# Fitting a nanobody to a Bacteroides DUF4248 protein

A tryptophan on a helix, with an arginine and a histidine close by, marks this binding site on the DUF4248 domain-containing protein from Bacteroides.

The target, possibly one domain of the full protein: MKEEKSTFTVRSYTKSELAHLYNPQLTLKNATQVLRRWILHNSELYAGLVHLGYQDRNRIFTPRQVQEIINYLGEP

The starting nanobody: QVQLQESGGGLVQAGGSLRLSCAASGSIDSNNMAGWYRQAPGKQREFVAISFRKHSNAAGSVKGRFTISRDNAKNTVYLQMNSLEPEDTAVYYCNVMDVTGDYWGQGTQVTVSA

Predicted complex (target, then binder):
Amino acid sequence: MKEEKSTFTVRSYTKSELAHLYNPQLTLKNATQVLRRWILHNSELYAGLVHLGYQDRNRIFTPRQVQEIINYLGEP
Amino acid sequence: QVQLQESGGGLVQAGGSLRLSCAASGSIDSNNMAGWYRQAPGKQREFVAISFRKHSNAAGSVKGRFTISRDNAKNTVYLQMNSLEPEDTAVYYCNVMDVTGDYWGQGTQVTVSA
């Protein structure tokens, strides 16, 4: 019996996809810029993502990178 | 525009506690990312704690000792610092980010004596 379908799933996401989940009222471009600012501002998060292979030009967050993001920012 | 003013810093002996406050001049709510950062002399500013929506987190070095909280009705962010160590000595800065802005306070000095 399903109660509701609000649960966030850890998997790979494009940067714009994940950013839009955090700020659905913004355009994909603006939401992506905001998420990037949040990541860069949180130096422990940024360092963890780099350790997991993150590069600023990558278009996709891997599942491990997504888990790291939600550990710091919470689920969208 | 949001202006932030920190208070509650001071001199405290190791093992002691302080509670920092950050009063915001504008409305803040759960969709603002609020945080505390610190900078010791000669070092880069480092992350201490954040609060965003129903989530909070703290840097590994202070986890279990420092707790961020917020009272959105009072437009205020707090940092409860327990079991202070000399290594916690720094200027502590409040930060609030919304979707358009990035706001910083002027900082409050915390000095922990051995």

Every structure here is predicted, and every effect is computed from the modelled interface, not measured. Numbering runs sequentially along each chain and follows no antibody scheme.

That tryptophan is target W38, and it meets all three binder loops, through M33 in CDR1, F52 in CDR2 and M97 in CDR3. Target H41 rests against binder Y37, N95, M97 and W104, while target R37 hydrogen-bonds to the CDR3 backbone. Binder H55 and N57 bond to the backbone around target N71, near the end of a helix. Each mutant is made from the running best, initially this starting design.

## I50E/A59S

What happens when two small or hydrophobic CDR2 residues turn polar? Predicted affinity is far lower. Binder I50 originally grazes target N42, Y72 and L73, and A59 grazes target E44, but the mutant cannot be placed reliably. A charge beside hydrophobic Y72 and L73 may be costly, though the serine could also contribute.

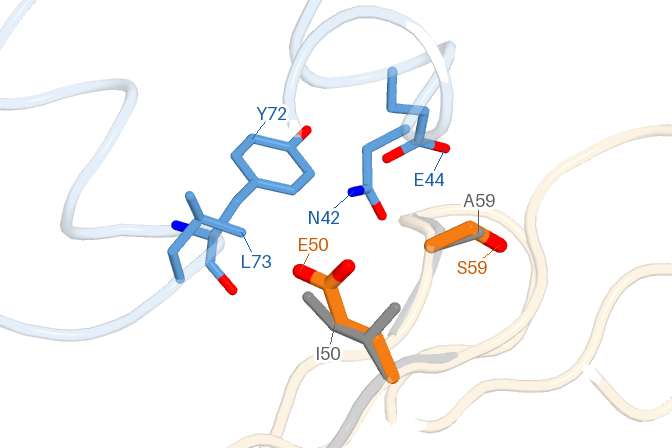
I50E/A59S overlaid on the earlier pose near target N42, E44, Y72 and L73, with old side chains gray, new ones orange and target residues blue. Throughout, dashed lines are the polar contacts of just the one model drawn; the text goes by what most predictions agree on, which may be fewer bonds.

## V99I

Does one extra carbon in CDR3 matter? Predicted binding hardly moves. The side chain shifts from target L26 to V34, its backbone bonds to target R37, and binder R53 gains a hydrogen bond to target N23. The rearrangement brings no net benefit, so valine stays.

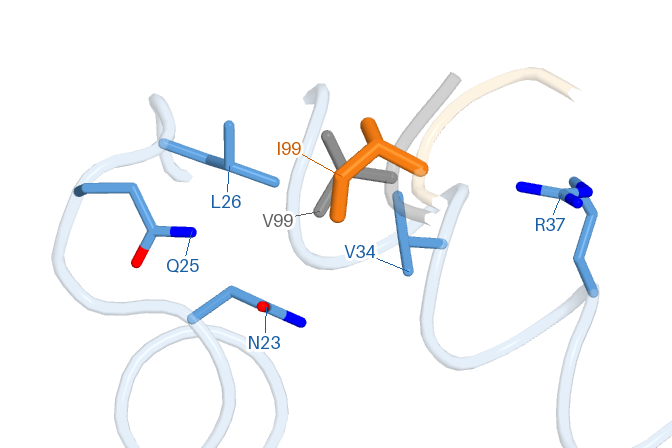
V99I beside target N23, L26, V34 and R37.

## N32D/V99T

How about an acid in CDR1 and a hydroxyl in CDR3? Predicted affinity is about the same, and neither substitution is kept. Binder position 32 makes no steady contact in either form. Threonine, shaped much like valine, preserves the contact with target L26, and its backbone bonds to target R37.

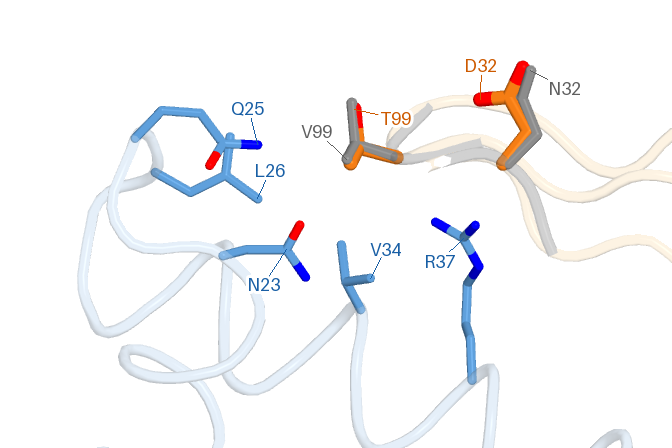
N32D/V99T with target N23, L26, V34 and R37.

## N57D/T100Q

What if an amide in CDR2 becomes an acid while a CDR3 side chain lengthens? The pair is predicted to diminish binding sharply. Binder N57 normally bonds to the backbone of target N71, and T100 only brushes target R37; the mutant has no dependable placement. Aspartate lacks asparagine's hydrogen-bond donor, a plausible cause, but the two substitutions are not tested apart.

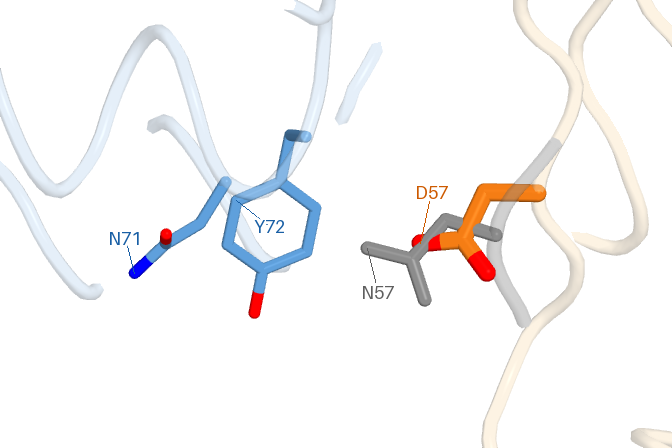
N57D beside target N71 and Y72.

## I50L/D98E

Do conservative swaps in CDR2 and CDR3 register? They leave predicted binding roughly level and are not carried forward. Binder L50 sits more fully against target L73, and E98 keeps the backbone bond to target R37, which needs no particular side chain. Gains elsewhere, including a bond from binder D102 to target H41, may offset losses such as binder N95's bond to that histidine.

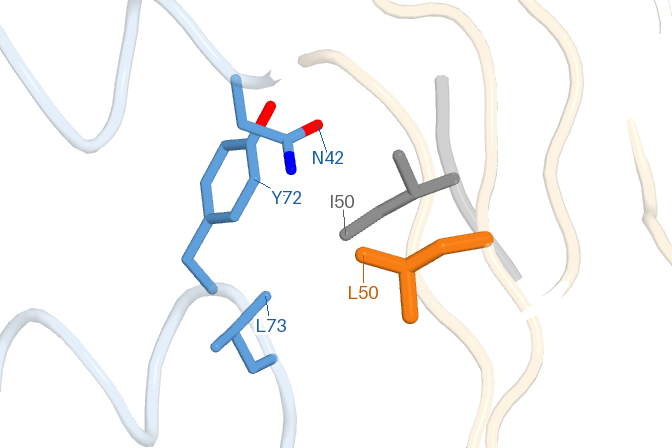
I50L among target N42, Y72 and L73.

## N95L/V99T

What comes of making one CDR3 position less polar and another more so? Predicted affinity is essentially unchanged, and the starting design remains the running best. Binder L95 still touches target H41 but cannot hydrogen-bond to it, while T99 reaches target V34 as well as L26. Binder H55 loses its bond to target N71, but D102 may compensate by bonding to target H41 and forming a salt bridge with R37.

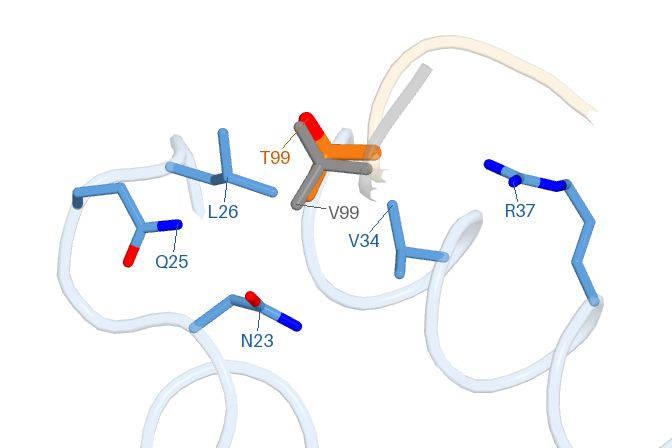
V99T near target L26, V34 and R37.

## I50F/V99F

How does the site respond to new aromatic rings in CDR2 and CDR3? Predicted affinity is lower. The original residues lie near target Y72 and L73 (binder I50) and against target L26 (binder V99). The rings may crowd these spots, but the mutant's placement is too uncertain to tell.

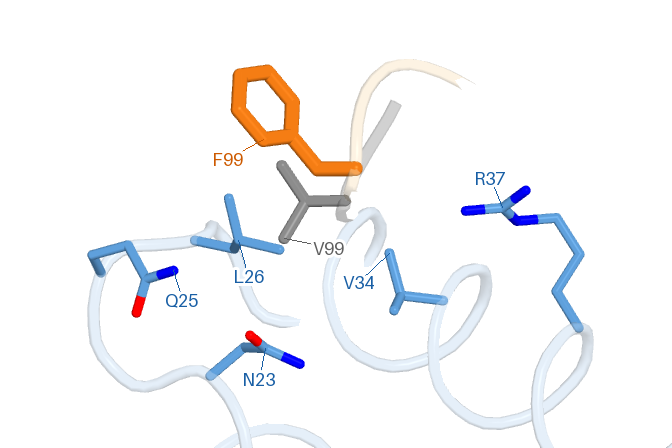
V99F overlaid on the earlier pose near target L26, V34 and R37.

## I50G/R53S

And if two CDR2 side chains shrink? This is predicted to diminish binding, and no trustworthy arrangement of the complex emerges. Glycine removes the side chain that skims target Y72 and L73, and serine is probably too short to replace binder R53's bond to the backbone of target Y22. Either loss could matter.

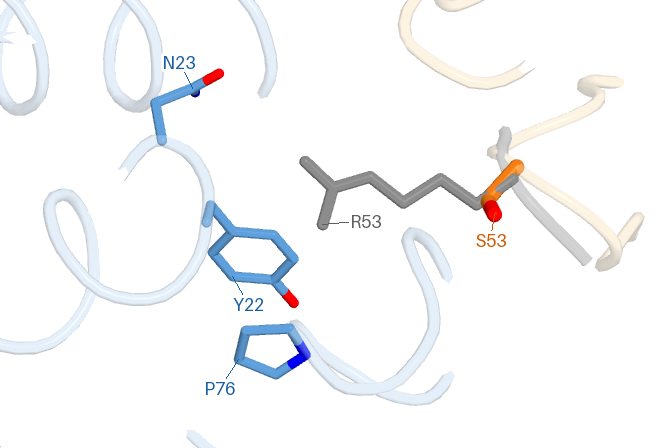
R53S overlaid on the earlier pose near target Y22, N23 and P76.

## M33V/V99T

What does a shorter, branched CDR1 residue do alongside threonine in CDR3? Together they are predicted to boost binding, and the mutant becomes the running best. Binder V33 retains methionine's contact with target W38, though here not with L73. T99 touches target L26 and V34 and bonds through its backbone to R37. The earlier neutral pairs containing V99T hint that V33 matters, but neither substitution is tested alone.

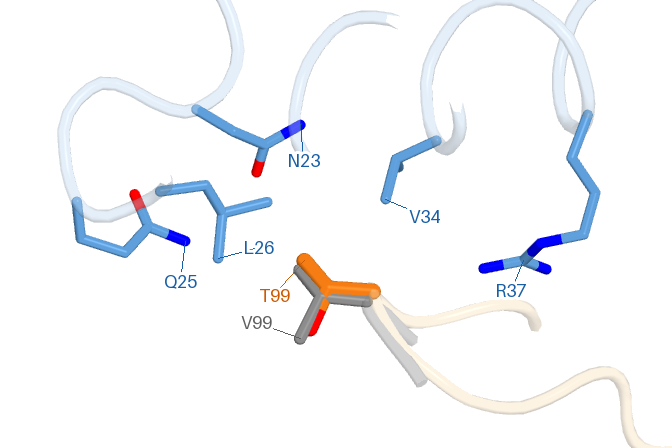
V99T with target N23, Q25, L26, V34 and R37.

## F52R

What follows when a CDR2 ring gives way to a long, positively charged side chain? Predicted affinity is far higher, and F52R joins the running best. Binder F52 lies against target Y22, W38 and L73. R52 keeps the Y22 contact and hydrogen-bonds to the backbone of target L73 and E75, where a helix runs out into a loop. Such places often expose carbonyl oxygens, which likely suit arginine's several donors. Nearby, binder N31 replaces R53 in bonding to the backbone of target Y22, and also bonds to N23.

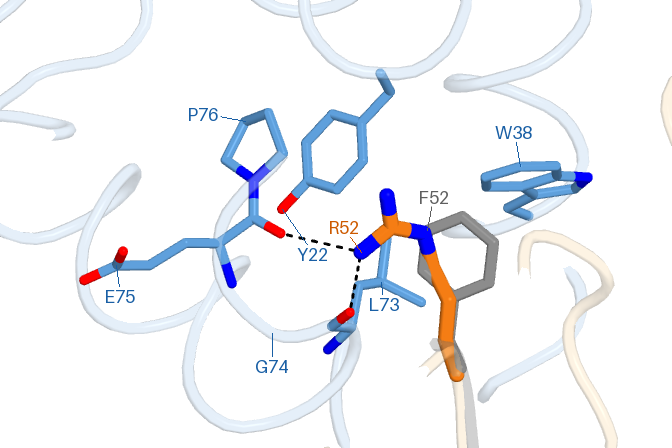
F52R among target Y22, W38, L73 and E75.

## A34V

Does added bulk at this CDR1 position make a difference? Predicted binding holds about steady, and alanine stays. Neither version of binder residue 34 makes a lasting contact with the target, which fits the lack of effect.

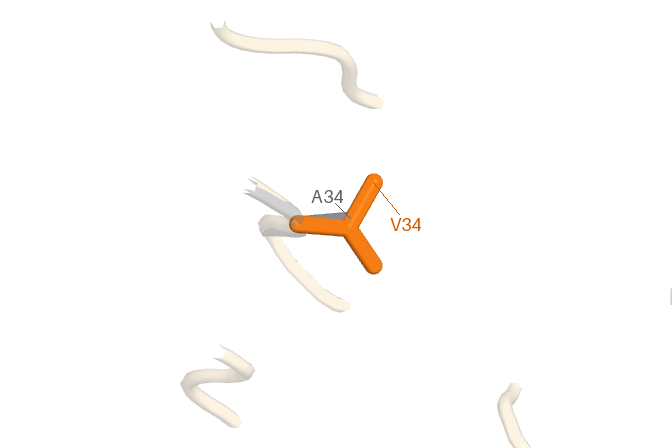
A34V, with no target residue close enough to be drawn.

## M97V/G101D

What if CDR3 trades methionine for valine and glycine for an acid? The mutant has lower predicted affinity. Binder residue 97 still touches target W38 and H41, residue 101 keeps its backbone bond to target R37, and R52 even gains contact with target W38. These contacts do not explain the decline.

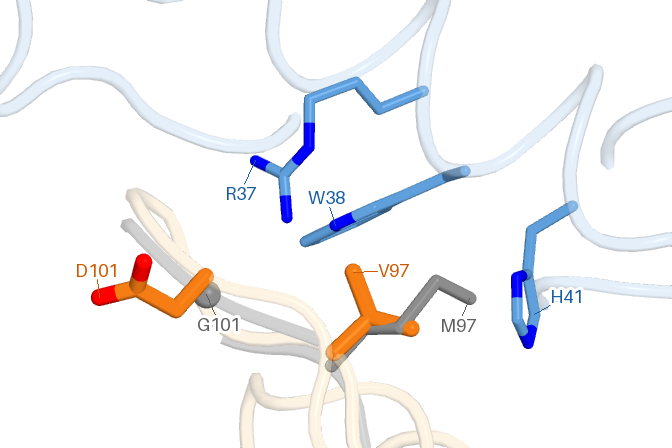
M97V/G101D beside target R37, W38 and H41.

## N31Y/D102Y

How do tyrosines fare in place of small polar residues in CDR1 and CDR3? They are predicted to diminish binding. Binder N31's bonds to target Y22 and N23 give way to a glancing contact with W38. Y102 leans on target H41 without the hydrogen bond D102 makes, and binder G101 loses its bond to target R37. The rings apparently do not repay the lost bonds, though each one's share is unknown.

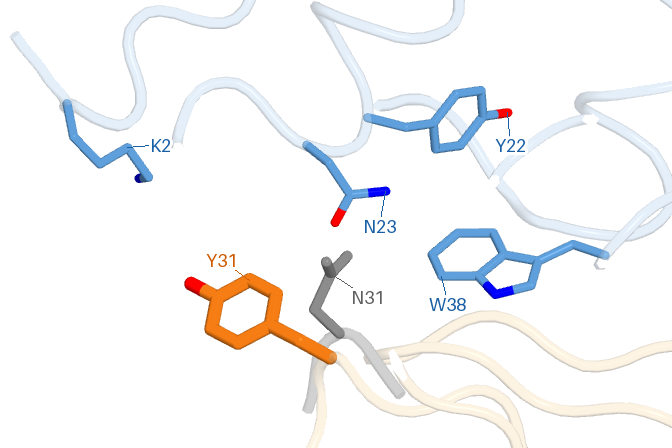
N31Y near target K2, Y22, N23 and W38.

## V33Q/T99D

What is the effect of an amide in CDR1 with an acid in CDR3? Predicted affinity falls steeply. Binder Q33 keeps target W38 but loses L73, which V33 touches in the running best. D99 keeps target L26 but loses V34 and the backbone bond to R37. Despite some new contacts elsewhere, binder H55 and D98 also lose bonds to target I70 and W38, respectively. One or both new side chains may be too polar for these hydrophobic surroundings.

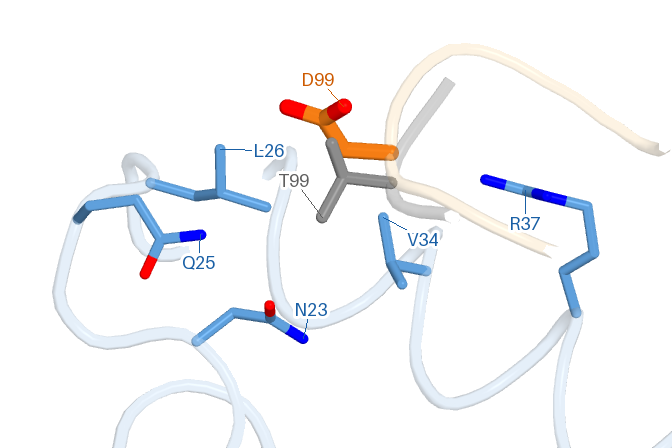
T99D beside target L26, V34 and R37.

## R52K

Can one positive residue stand in for another in CDR2? Lysine is predicted to diminish binding greatly. It rests against target Y22 and W38 but makes neither of arginine's bonds to the L73 and E75 backbone, and binder H55 loses its packing with target N71 and L73. Since the charge is unchanged, arginine's flat, multi-donor tip is probably what counts.

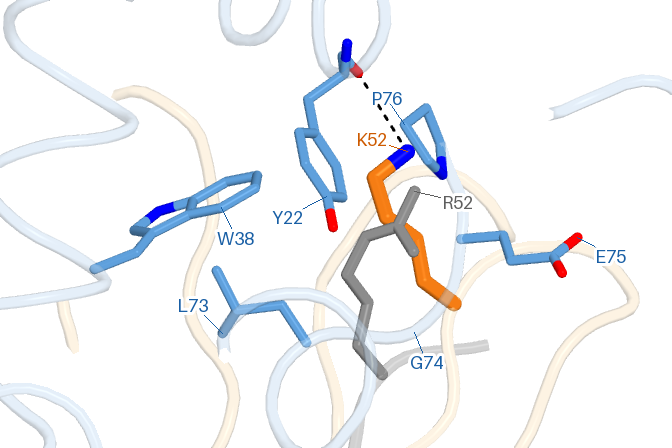
R52K among target Y22, W38, L73 and E75.

## R52S/G101P

What about serine at that position, with proline in CDR3? Predicted affinity is much lower, and the mutant's position on the target is unresolved. Serine probably cannot reach the backbone of target L73 and E75 as arginine does. Proline may also distort the turn of chain where binder G101 bonds to target R37.

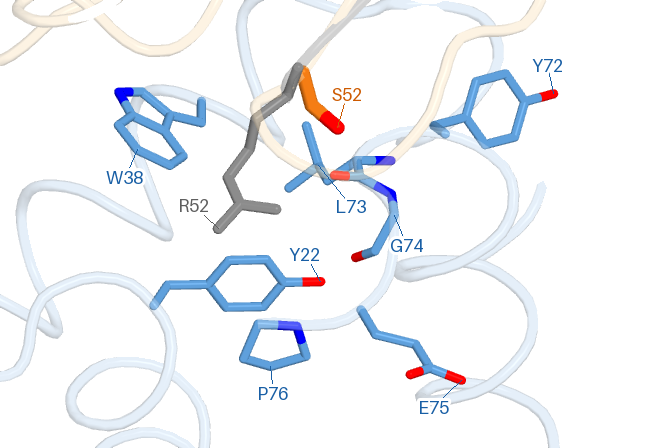
R52S overlaid on the earlier pose near target Y22, W38, L73 and E75.

## A59I/G101N

Does enlarging two small residues, in CDR2 and CDR3, shift the balance? Predicted affinity stays about where it is, and neither substitution is kept. Binder I59 makes fuller contact with target E44 than alanine does, N101 preserves the backbone bond to target R37, and D102 gains a salt bridge to that arginine. Added contacts need not mean stronger predicted binding.

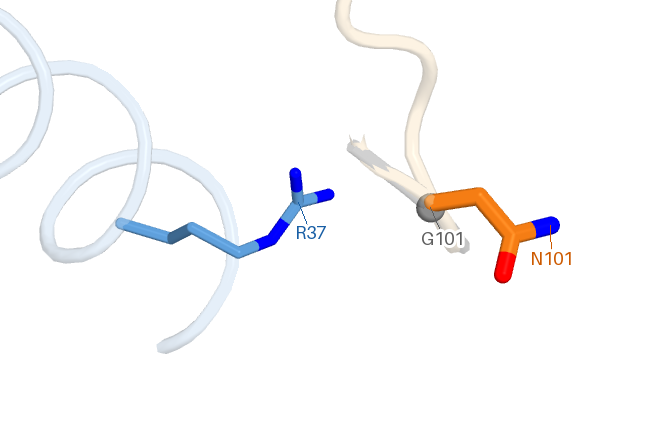
G101N beside target R37.

## I50V/T100V

What happens with valine at one position each in CDR2 and CDR3? The pair is predicted to boost binding and enters the running best. Binder V50 lies against target Y72, as I50 does by this stage, and V100 only skims target R37, like the threonine it replaces. The contacts reveal neither the reason for the gain nor which substitution supplies it.

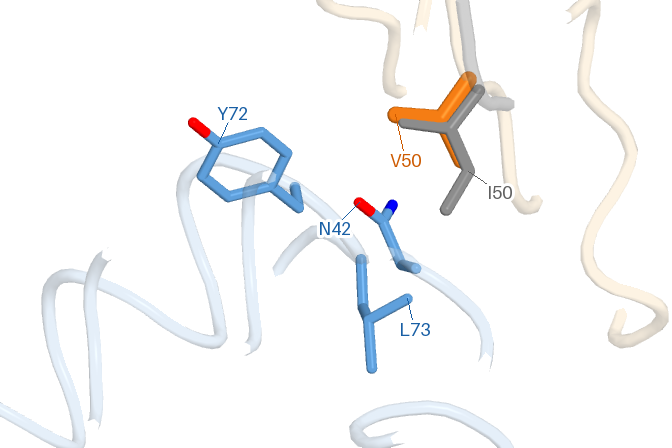
I50V near target N42, Y72 and L73.

## M33V/I50V/F52R/V99T/T100V

The best design overall carries these substitutions, and its complex is confidently modelled, with far higher predicted affinity than the start.

Its sequence: QVQLQESGGGLVQAGGSLRLSCAASGSIDSNNVAGWYRQAPGKQREFVAVSRRKHSNAAGSVKGRFTISRDNAKNTVYLQMNSLEPEDTAVYYCNVMDTVGDYWGQGTQVTVSA

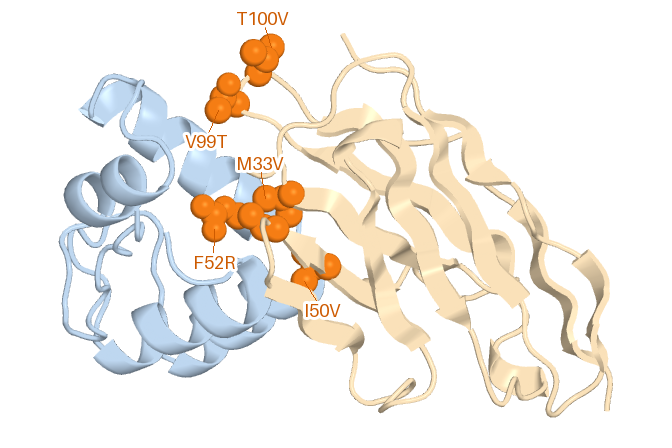
The whole final complex, with the target pale blue, the binder pale orange and side chains that differ from the start as orange spheres.

So what does this target want from a binder? The predictions most clearly favor arginine at binder position 52, lying against target Y22 and bonding to the backbone of L73 and E75. Phenylalanine and lysine both fall far short. Binder N31, H55 and N57 continue this pattern of polar side chains holding the target's backbone.

For the hydrophobic surfaces, the favored design uses modest side chains: binder V33 and M97 against target W38, binder V50 against target Y72, and binder T99 against target L26 and V34. The CDR3 backbone bonds to target R37, binder D102 and Y37 bond to target H41, and framework F47 covers target N42, E44 and Y72.

The other warnings come from paired substitutions, so they are less certain. The predictions favor avoiding acids at binder positions 50, 57 and 99, large rings at 31, 50, 99 and 102, glutamine at 33, glycine at 50 and proline at 101, and they favor keeping methionine at 97.